Substitutions in a minibinder against a Nostocales GIY-YIG domain-containing protein

An arginine on a loop of the target, a GIY-YIG domain-containing protein from Nostocales, was the most distinctive residue of the site, offering both a charged tip and a long aliphatic stem. An 87-residue minibinder was modelled against it and a nearby pair of phenylalanines. All structures and binding outcomes reported here came from computation, and none was measured.

Target sequence: MTEADIKEEAYKILEILISKPFSQCYCLTRDFKQLPTSPGIYAIKHKNEEILYIGKSGAIRARFRNGHNALTQAFFDRLDPADLRIATFVVTNRQIRQLSEIESLILQKVDKPKYNSRIPLVE

Starting binder sequence: NDDALFDAFWSQALRMLSLGMRLAEDEEEAARLYEEFQEIDRRLDGDERELARELLRFFETIRRAMPNPEMEREYEEFERLYDELMQ

The two are predicted to dock like this:
């Protein structure tokens, strides 16, 4: 897979996350049971459609079940938890090997989300 | 009934926590509320009924400490969900 192909895939994933309406994103539950257990890219979104955090995980549900600092920061910023939801994109097996690069390309393309503290560098 | 009702209860618990943190006098009080909620959650990780009882006590204490019409309205909904959950 070329760098151009990976970039195109990353931007398609970003567009999917941006375009997913808040009403179709996953609500915050105790166990995050509705989140996929699969590897992927995810975004924490506000009801105003702002993306507050973008990340990757080898197991999306487990990432949130283990406590997510971006949600903690949102609580300390006094955001209403009912106004926060999670959008996900489950990656293919080929994309798993490139997950960190895909995340990095996404983060280089967007304005830095409020709760992302550092954008990973691609190479 | 069980999963959906508990999810609604949990969502209301998160709203109560956020409201208590917004009404806190300062950031240190807000942090104490958050930490206590997290300790309750962690301690009772296998026991939804006991978790619900502890959360009711926790938010009753907050309700009494922070008299506020919004707090009263949100607590009434929280208590309604609690009653339904514990039936």

At the start, binder residues F6, W10, D41, L44 and L51 surrounded that arginine, target R30. Binder L14, L17, M21, A31 and Y34 covered target F75 and F76, while binder R15, S18 and R22 met the target stretch from R78 to A82. Each trial altered the binder and was compared with the current lead, the best design up to that point.

Trial 1. A24->V + L44->Y was predicted to be harmful. Of these loop residues, A24 had no stable target contact, while L44 made a backbone hydrogen bond to target R30. The variant could not be placed reliably, and neither substitution could be blamed individually.

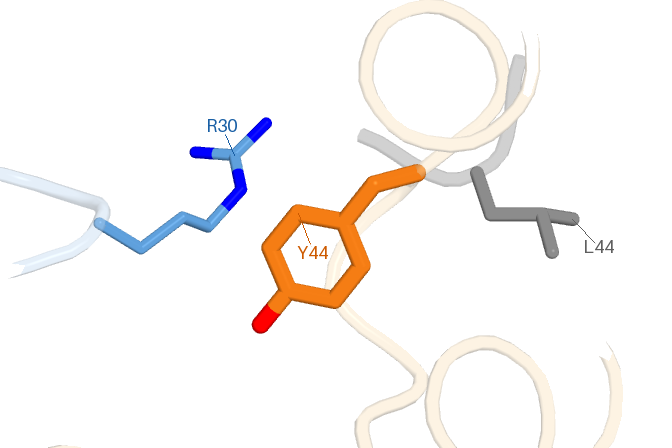
L44->Y is shown beside target R30, with the old side chain in gray, the new one in orange and the target in blue. The close-ups each come from a single predicted structure, whose polar contacts are dashed; some don't hold up in repeat predictions, and the text doesn't count them.

Trial 2. W10->T was predicted to be severely harmful. The tryptophan in helix 1 had rested against target T29 and R30, and no dependable pose remained without it. A small, branched threonine probably could not replace the broad surface of the indole ring.

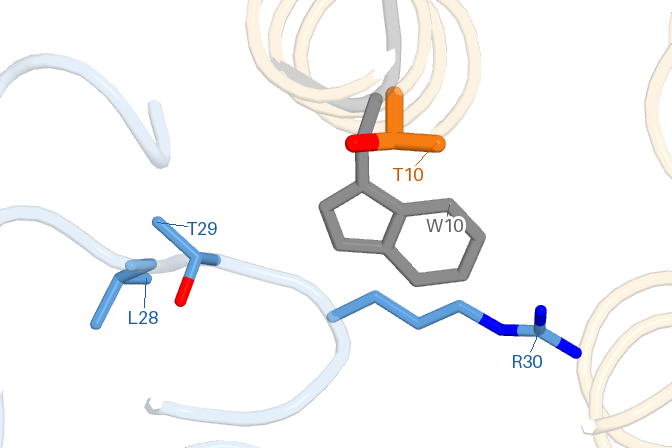
W10->T is shown with target L28, T29 and R30, the variant laid onto the earlier design's pose.

Trial 3. The prediction for Y34->R was harmful. The tyrosine in helix 2 had hydrogen-bonded to target T72 and lain against T72, F75 and F76. With arginine the binder's placement became uncertain, plausibly because a flexible, charged chain suited this aromatic patch poorly.

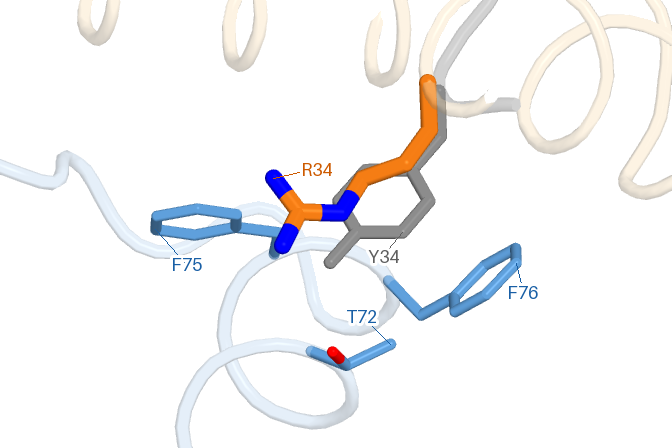
Y34->R is shown with target T72, F75 and F76.

Trial 4. R22->K + D45->E was predicted to be very helpful and became the current lead. Lysine preserved the contact between helix 1 and target R78. In the binder loop, D45 had only grazed target R30, whereas the longer glutamate formed a salt bridge with target R65. Binder E27 also gained a salt bridge with target R78. These charge pairs may have explained the gain, although the substitutions were not tested separately.

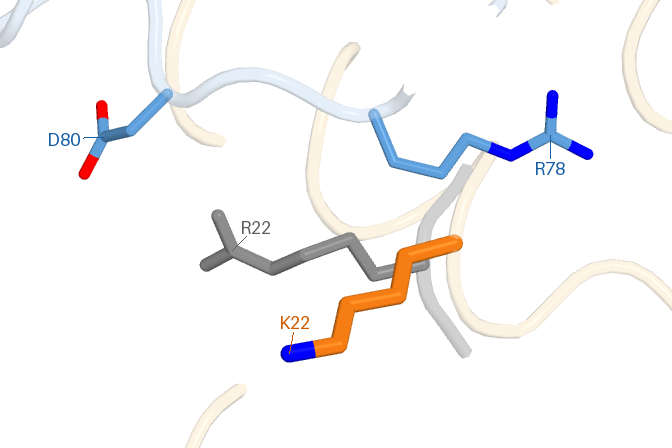
R22->K is shown with target R78 and D80.

Trial 5. Together, M21->L + A30->D + Y34->M were predicted to be severely harmful. M21 and Y34 had both covered target F75 and F76, with A30 at the fringe of target F76 and R78. No trustworthy pose emerged. Losing a ring and its hydrogen bond while adding charge beside a nonpolar patch was a possible cause.

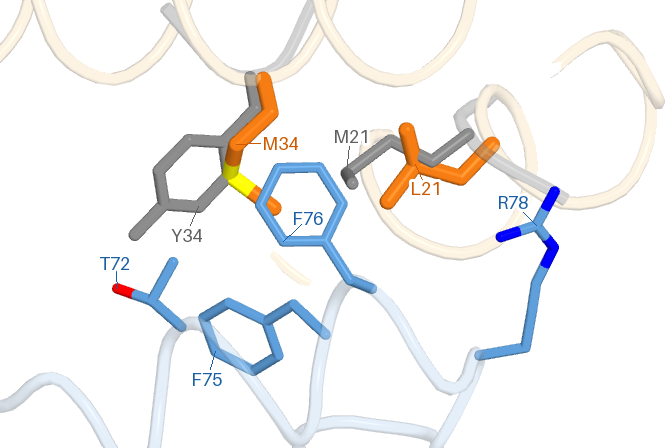
Y34->M and M21->L are shown with target T72, F75, F76 and R78.

Trial 6. R15->L came out as harmful in the prediction. The salt bridge from helix 1 to target D80 disappeared, leaving leucine only brushing D80 and P81, and binder S18 lost contact with target F75. An uncharged side chain appeared a poor partner for the aspartate.

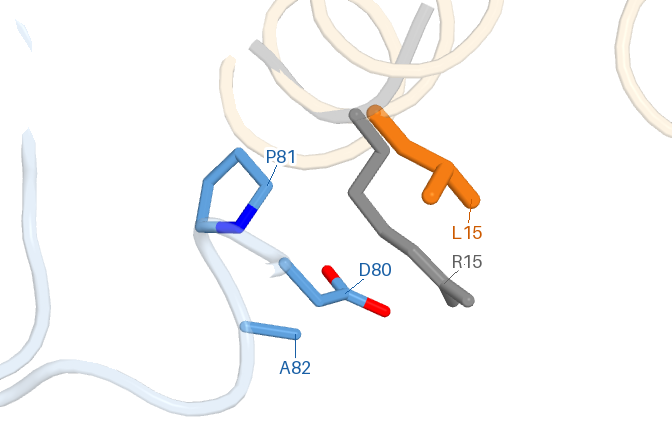
R15->L is shown with target D80, P81 and A82.

Trial 7. Y34->F was predicted to be very harmful. The ring still lay against target T72, F75 and F76, but removing the hydroxyl removed the hydrogen bond to T72. This particular lead therefore seemed to depend on that bond.

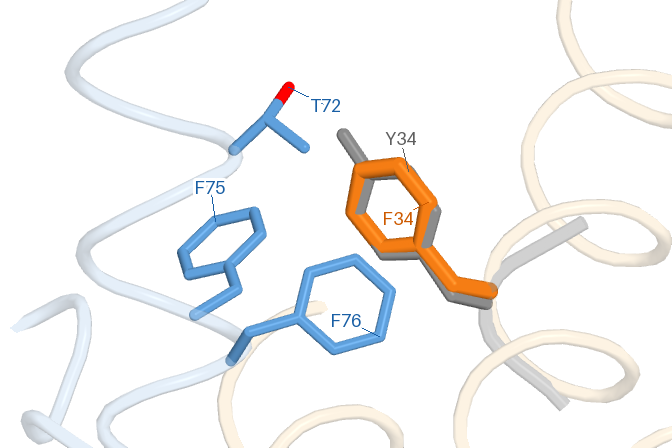
Y34->F is shown with target T72, F75 and F76.

Trial 8. For R15->K, the predicted effect was severely harmful. Despite keeping the charge, lysine lost the salt bridge and only skimmed target D80 and P81. Binder L17 and S18 also lost contact with target F75, and binder E27 its bridge to target R78, suggesting a wider loosening of this interface.

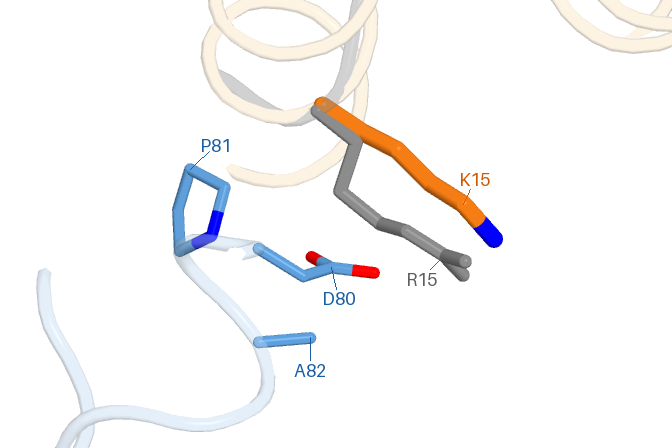
R15->K is shown with target D80, P81 and A82.

Trial 9. S18->Y + M21->L + L44->Y was predicted to be helpful, and all three entered the current lead. S18 had touched target F75 and P81 and hydrogen-bonded to the L79 backbone; tyrosine instead stretched along target R78, L79, D80 and P81. L21 retained the contact with target F75 and the backbone hydrogen bond to R78 but gave up F76. Y44 leaned on target R30 in place of a backbone hydrogen bond, and binder E45 lost its bridge to target R65. Broader coverage by Y18 may have outweighed these losses, but its share was not isolated.

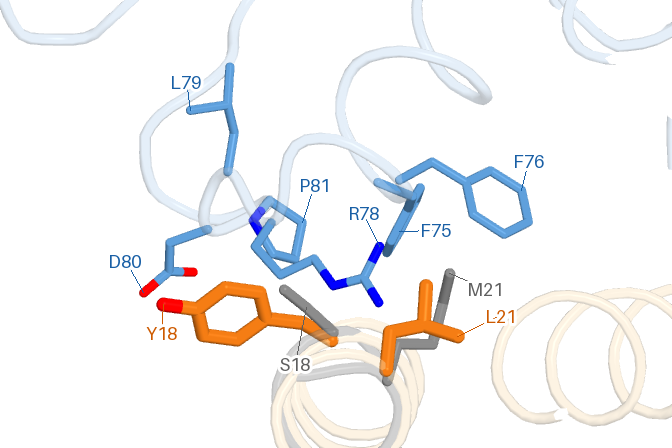
S18->Y and M21->L are shown with target F75, F76, R78, L79, D80 and P81.

Trial 10. The combination F6->M + A31->R + D41->R was predicted to be very harmful. F6 had flanked target R30, D41 had formed a salt bridge and a backbone hydrogen bond with it, and A31 had scarcely reached target F76. The pose became unreliable. Repulsion between binder R41 and target R30 was a plausible contributor.

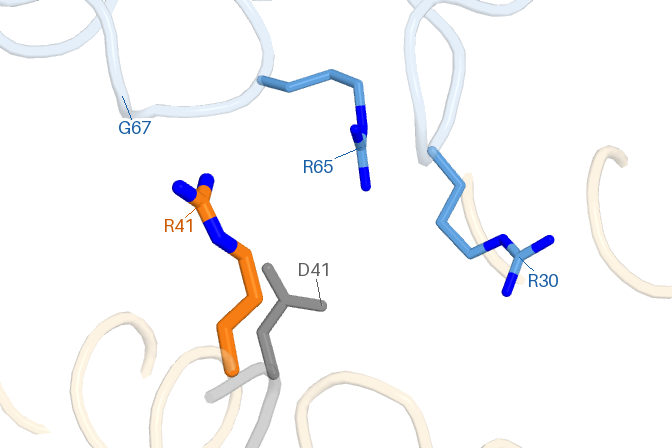
D41->R is shown with target R30, R65 and G67.

Trial 11. L17->Y had a severely harmful predicted effect. The leucine in helix 1 had sat against target F75, and the variant found no convincing placement. The space there was perhaps too tight for a larger ring with a polar tip.

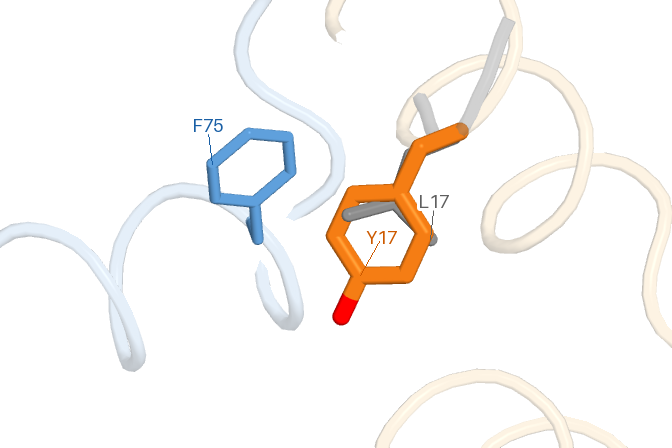
L17->Y is shown with target F75, the variant laid onto the earlier design's pose.

Trial 12. Y34->F, made on the current lead, was predicted to be harmless, changing little, and was not retained. As in trial 7, the ring kept its contacts with target T72, F75 and F76 without the hydrogen bond. These contacts did not explain the different outcome; the substitutions of trial 9 may have made the hydroxyl dispensable.

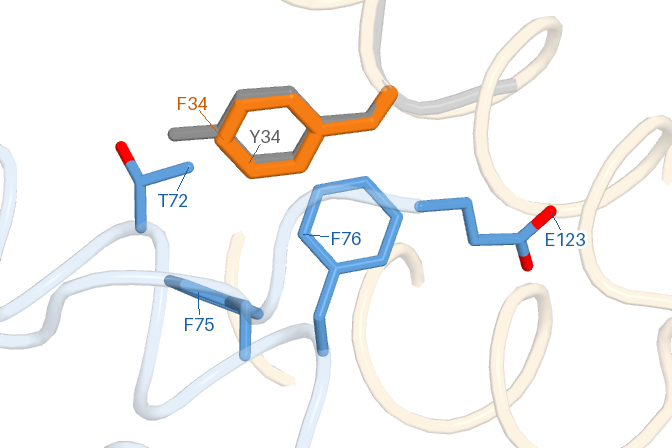
Y34->F is shown with target T72, F75, F76 and E123.

Trial 13. D3->G + F6->I + A30->P was predicted to be severely harmful. F6 had adjoined target R30, whereas D3 only brushed target K33 and A30 the edges of target F76 and R78. The complex could not be modelled with confidence. Glycine and proline may have destabilized helices 1 and 2, and the loss of the F6 ring may also have mattered.

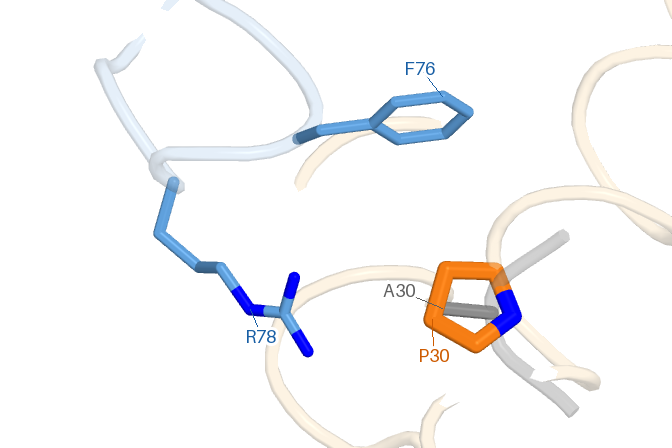
A30->P is shown with target F76 and R78.

Trial 14. R15->K, made on the current lead, was predicted to be helpful and was carried forward. Unlike in trial 8, lysine maintained the salt bridge with target D80, possibly because binder Y18 now supported the same target loop. Since arginine had also made this bridge, the contacts left the improvement unexplained.

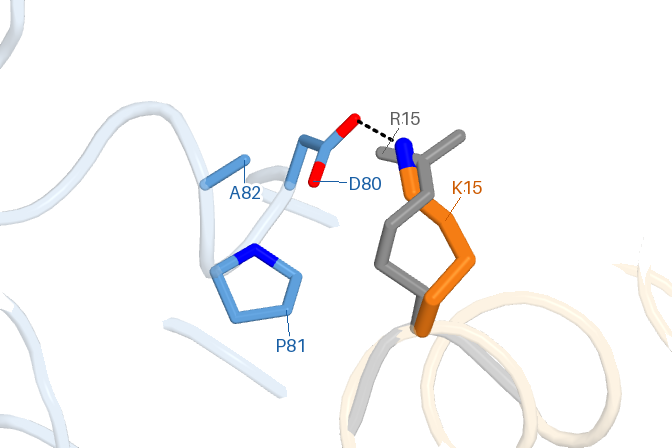
R15->K is shown with target D80, P81 and A82.

Trial 15. The pair D3->Y + E45->Q was predicted to be harmful. D3 had made glancing contact with target K33, and E45 with target R30 and R65; neither replacement held a persistent contact. Removing negative charges near these basic residues may have weakened longer-range attraction.

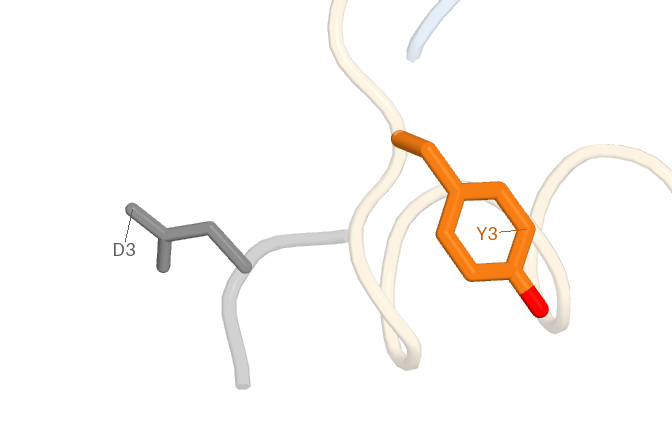
D3->Y is shown with the old binder laid onto the new pose and no target residue close enough to be drawn.

Trial 16. L14->N was predicted to be very harmful. From helix 1, leucine had nestled among target L28, F75 and P81, and the variant had no well-defined pose. Burying a polar amide in this nonpolar pocket was probably costly.

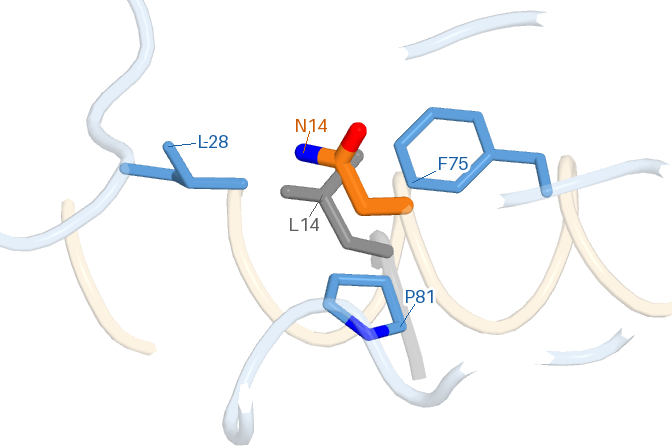
L14->N is shown with target L28, F75 and P81.

Trial 17. In the prediction, D3->E + A31->Q was harmless but brought no clear gain, so the current lead stood. Position 3 still only grazed target K33, and position 31 target F76. Both apparently had room for a longer polar side chain at the rim.

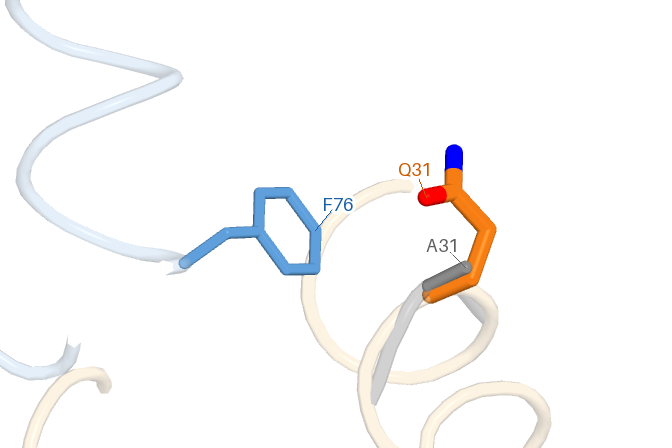
A31->Q is shown with target F76.

Trial 18. D3->L + K22->Y was predicted to be severely harmful. The binder shifted, with L3 meeting target C27 and Y22 hardly reaching target R78, against which lysine had rested. New contacts joined binder K15, Y18 and E45 to target P81, F75 and R30, respectively. These seemingly failed to offset the separation of binder W10, L17 and Y18 from target T29, F75 and R78.

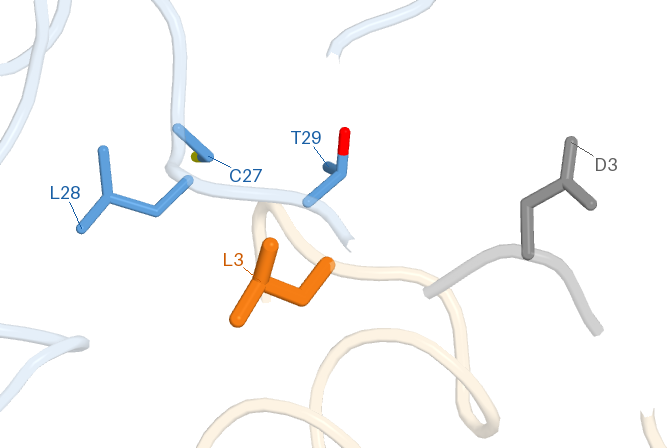
D3->L is shown with target C27, L28 and T29, the old binder laid onto the new pose.

Trial 19. For L17->E + A30->F + L51->M, the predicted effect was very harmful. L17 had contacted target F75, L51 in helix 3 had bordered target R30, and A30 had lain just beside target F76 and R78. No reliable arrangement was found. Charge against the phenylalanine or crowding by the new ring could each have contributed.

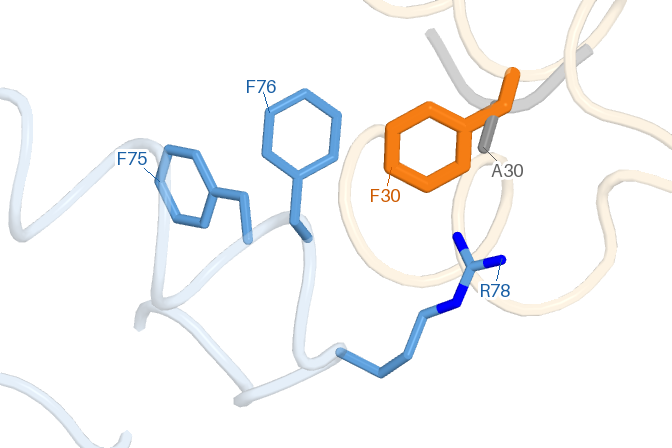
A30->F is shown with target F75, F76 and R78.

The best design overall came from trial 14 and was predicted to be far better than the start, with a confidently modelled interface. It carried R15->K + S18->Y + M21->L + R22->K + L44->Y + D45->E.

Final binder sequence: NDDALFDAFWSQALKMLYLGLKLAEDEEEAARLYEEFQEIDRRYEGDERELARELLRFFETIRRAMPNPEMEREYEEFERLYDELMQ

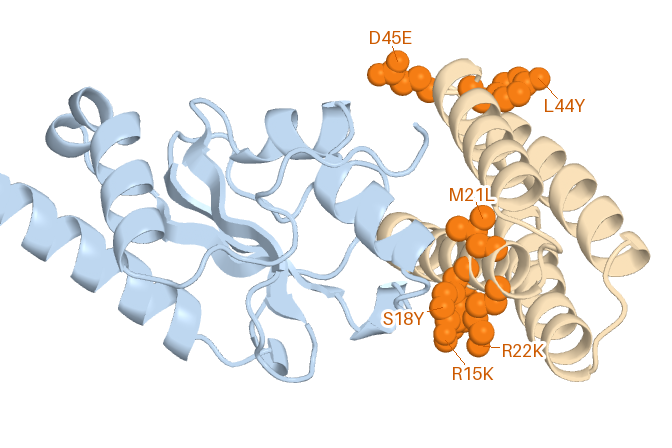
The whole final complex is shown with the target in pale blue, the binder in pale orange and the side chains that differ from the start as orange spheres.

The predictions favored a binder that engaged three parts of this target. Around target R30, they favored a large aromatic at binder position 10, accompanied by nonpolar F6 and L51, acidic D41 and a backbone hydrogen bond from position 44, although those four were changed only in combinations. Over target F75 and F76, they favored leucines at binder positions 14 and 17 and an aromatic ring at 34, whose hydroxyl mattered in one background but not in another. Along target R78 to P81, the preferred binder offered Y18, L21, K22 and acidic E27, with a positive side chain at 15 paired with target D80. Whether arginine or lysine served better there depended on the rest of the binder.

The predictions disfavored shrinking binder W10, putting a polar residue at 14, a bulky ring at 17 or a charge at 34, and removing the charge at 15. Combinations that reversed the charge at 41, neutralized positions 3 and 45, or put glycine and proline into the helices also fared poorly.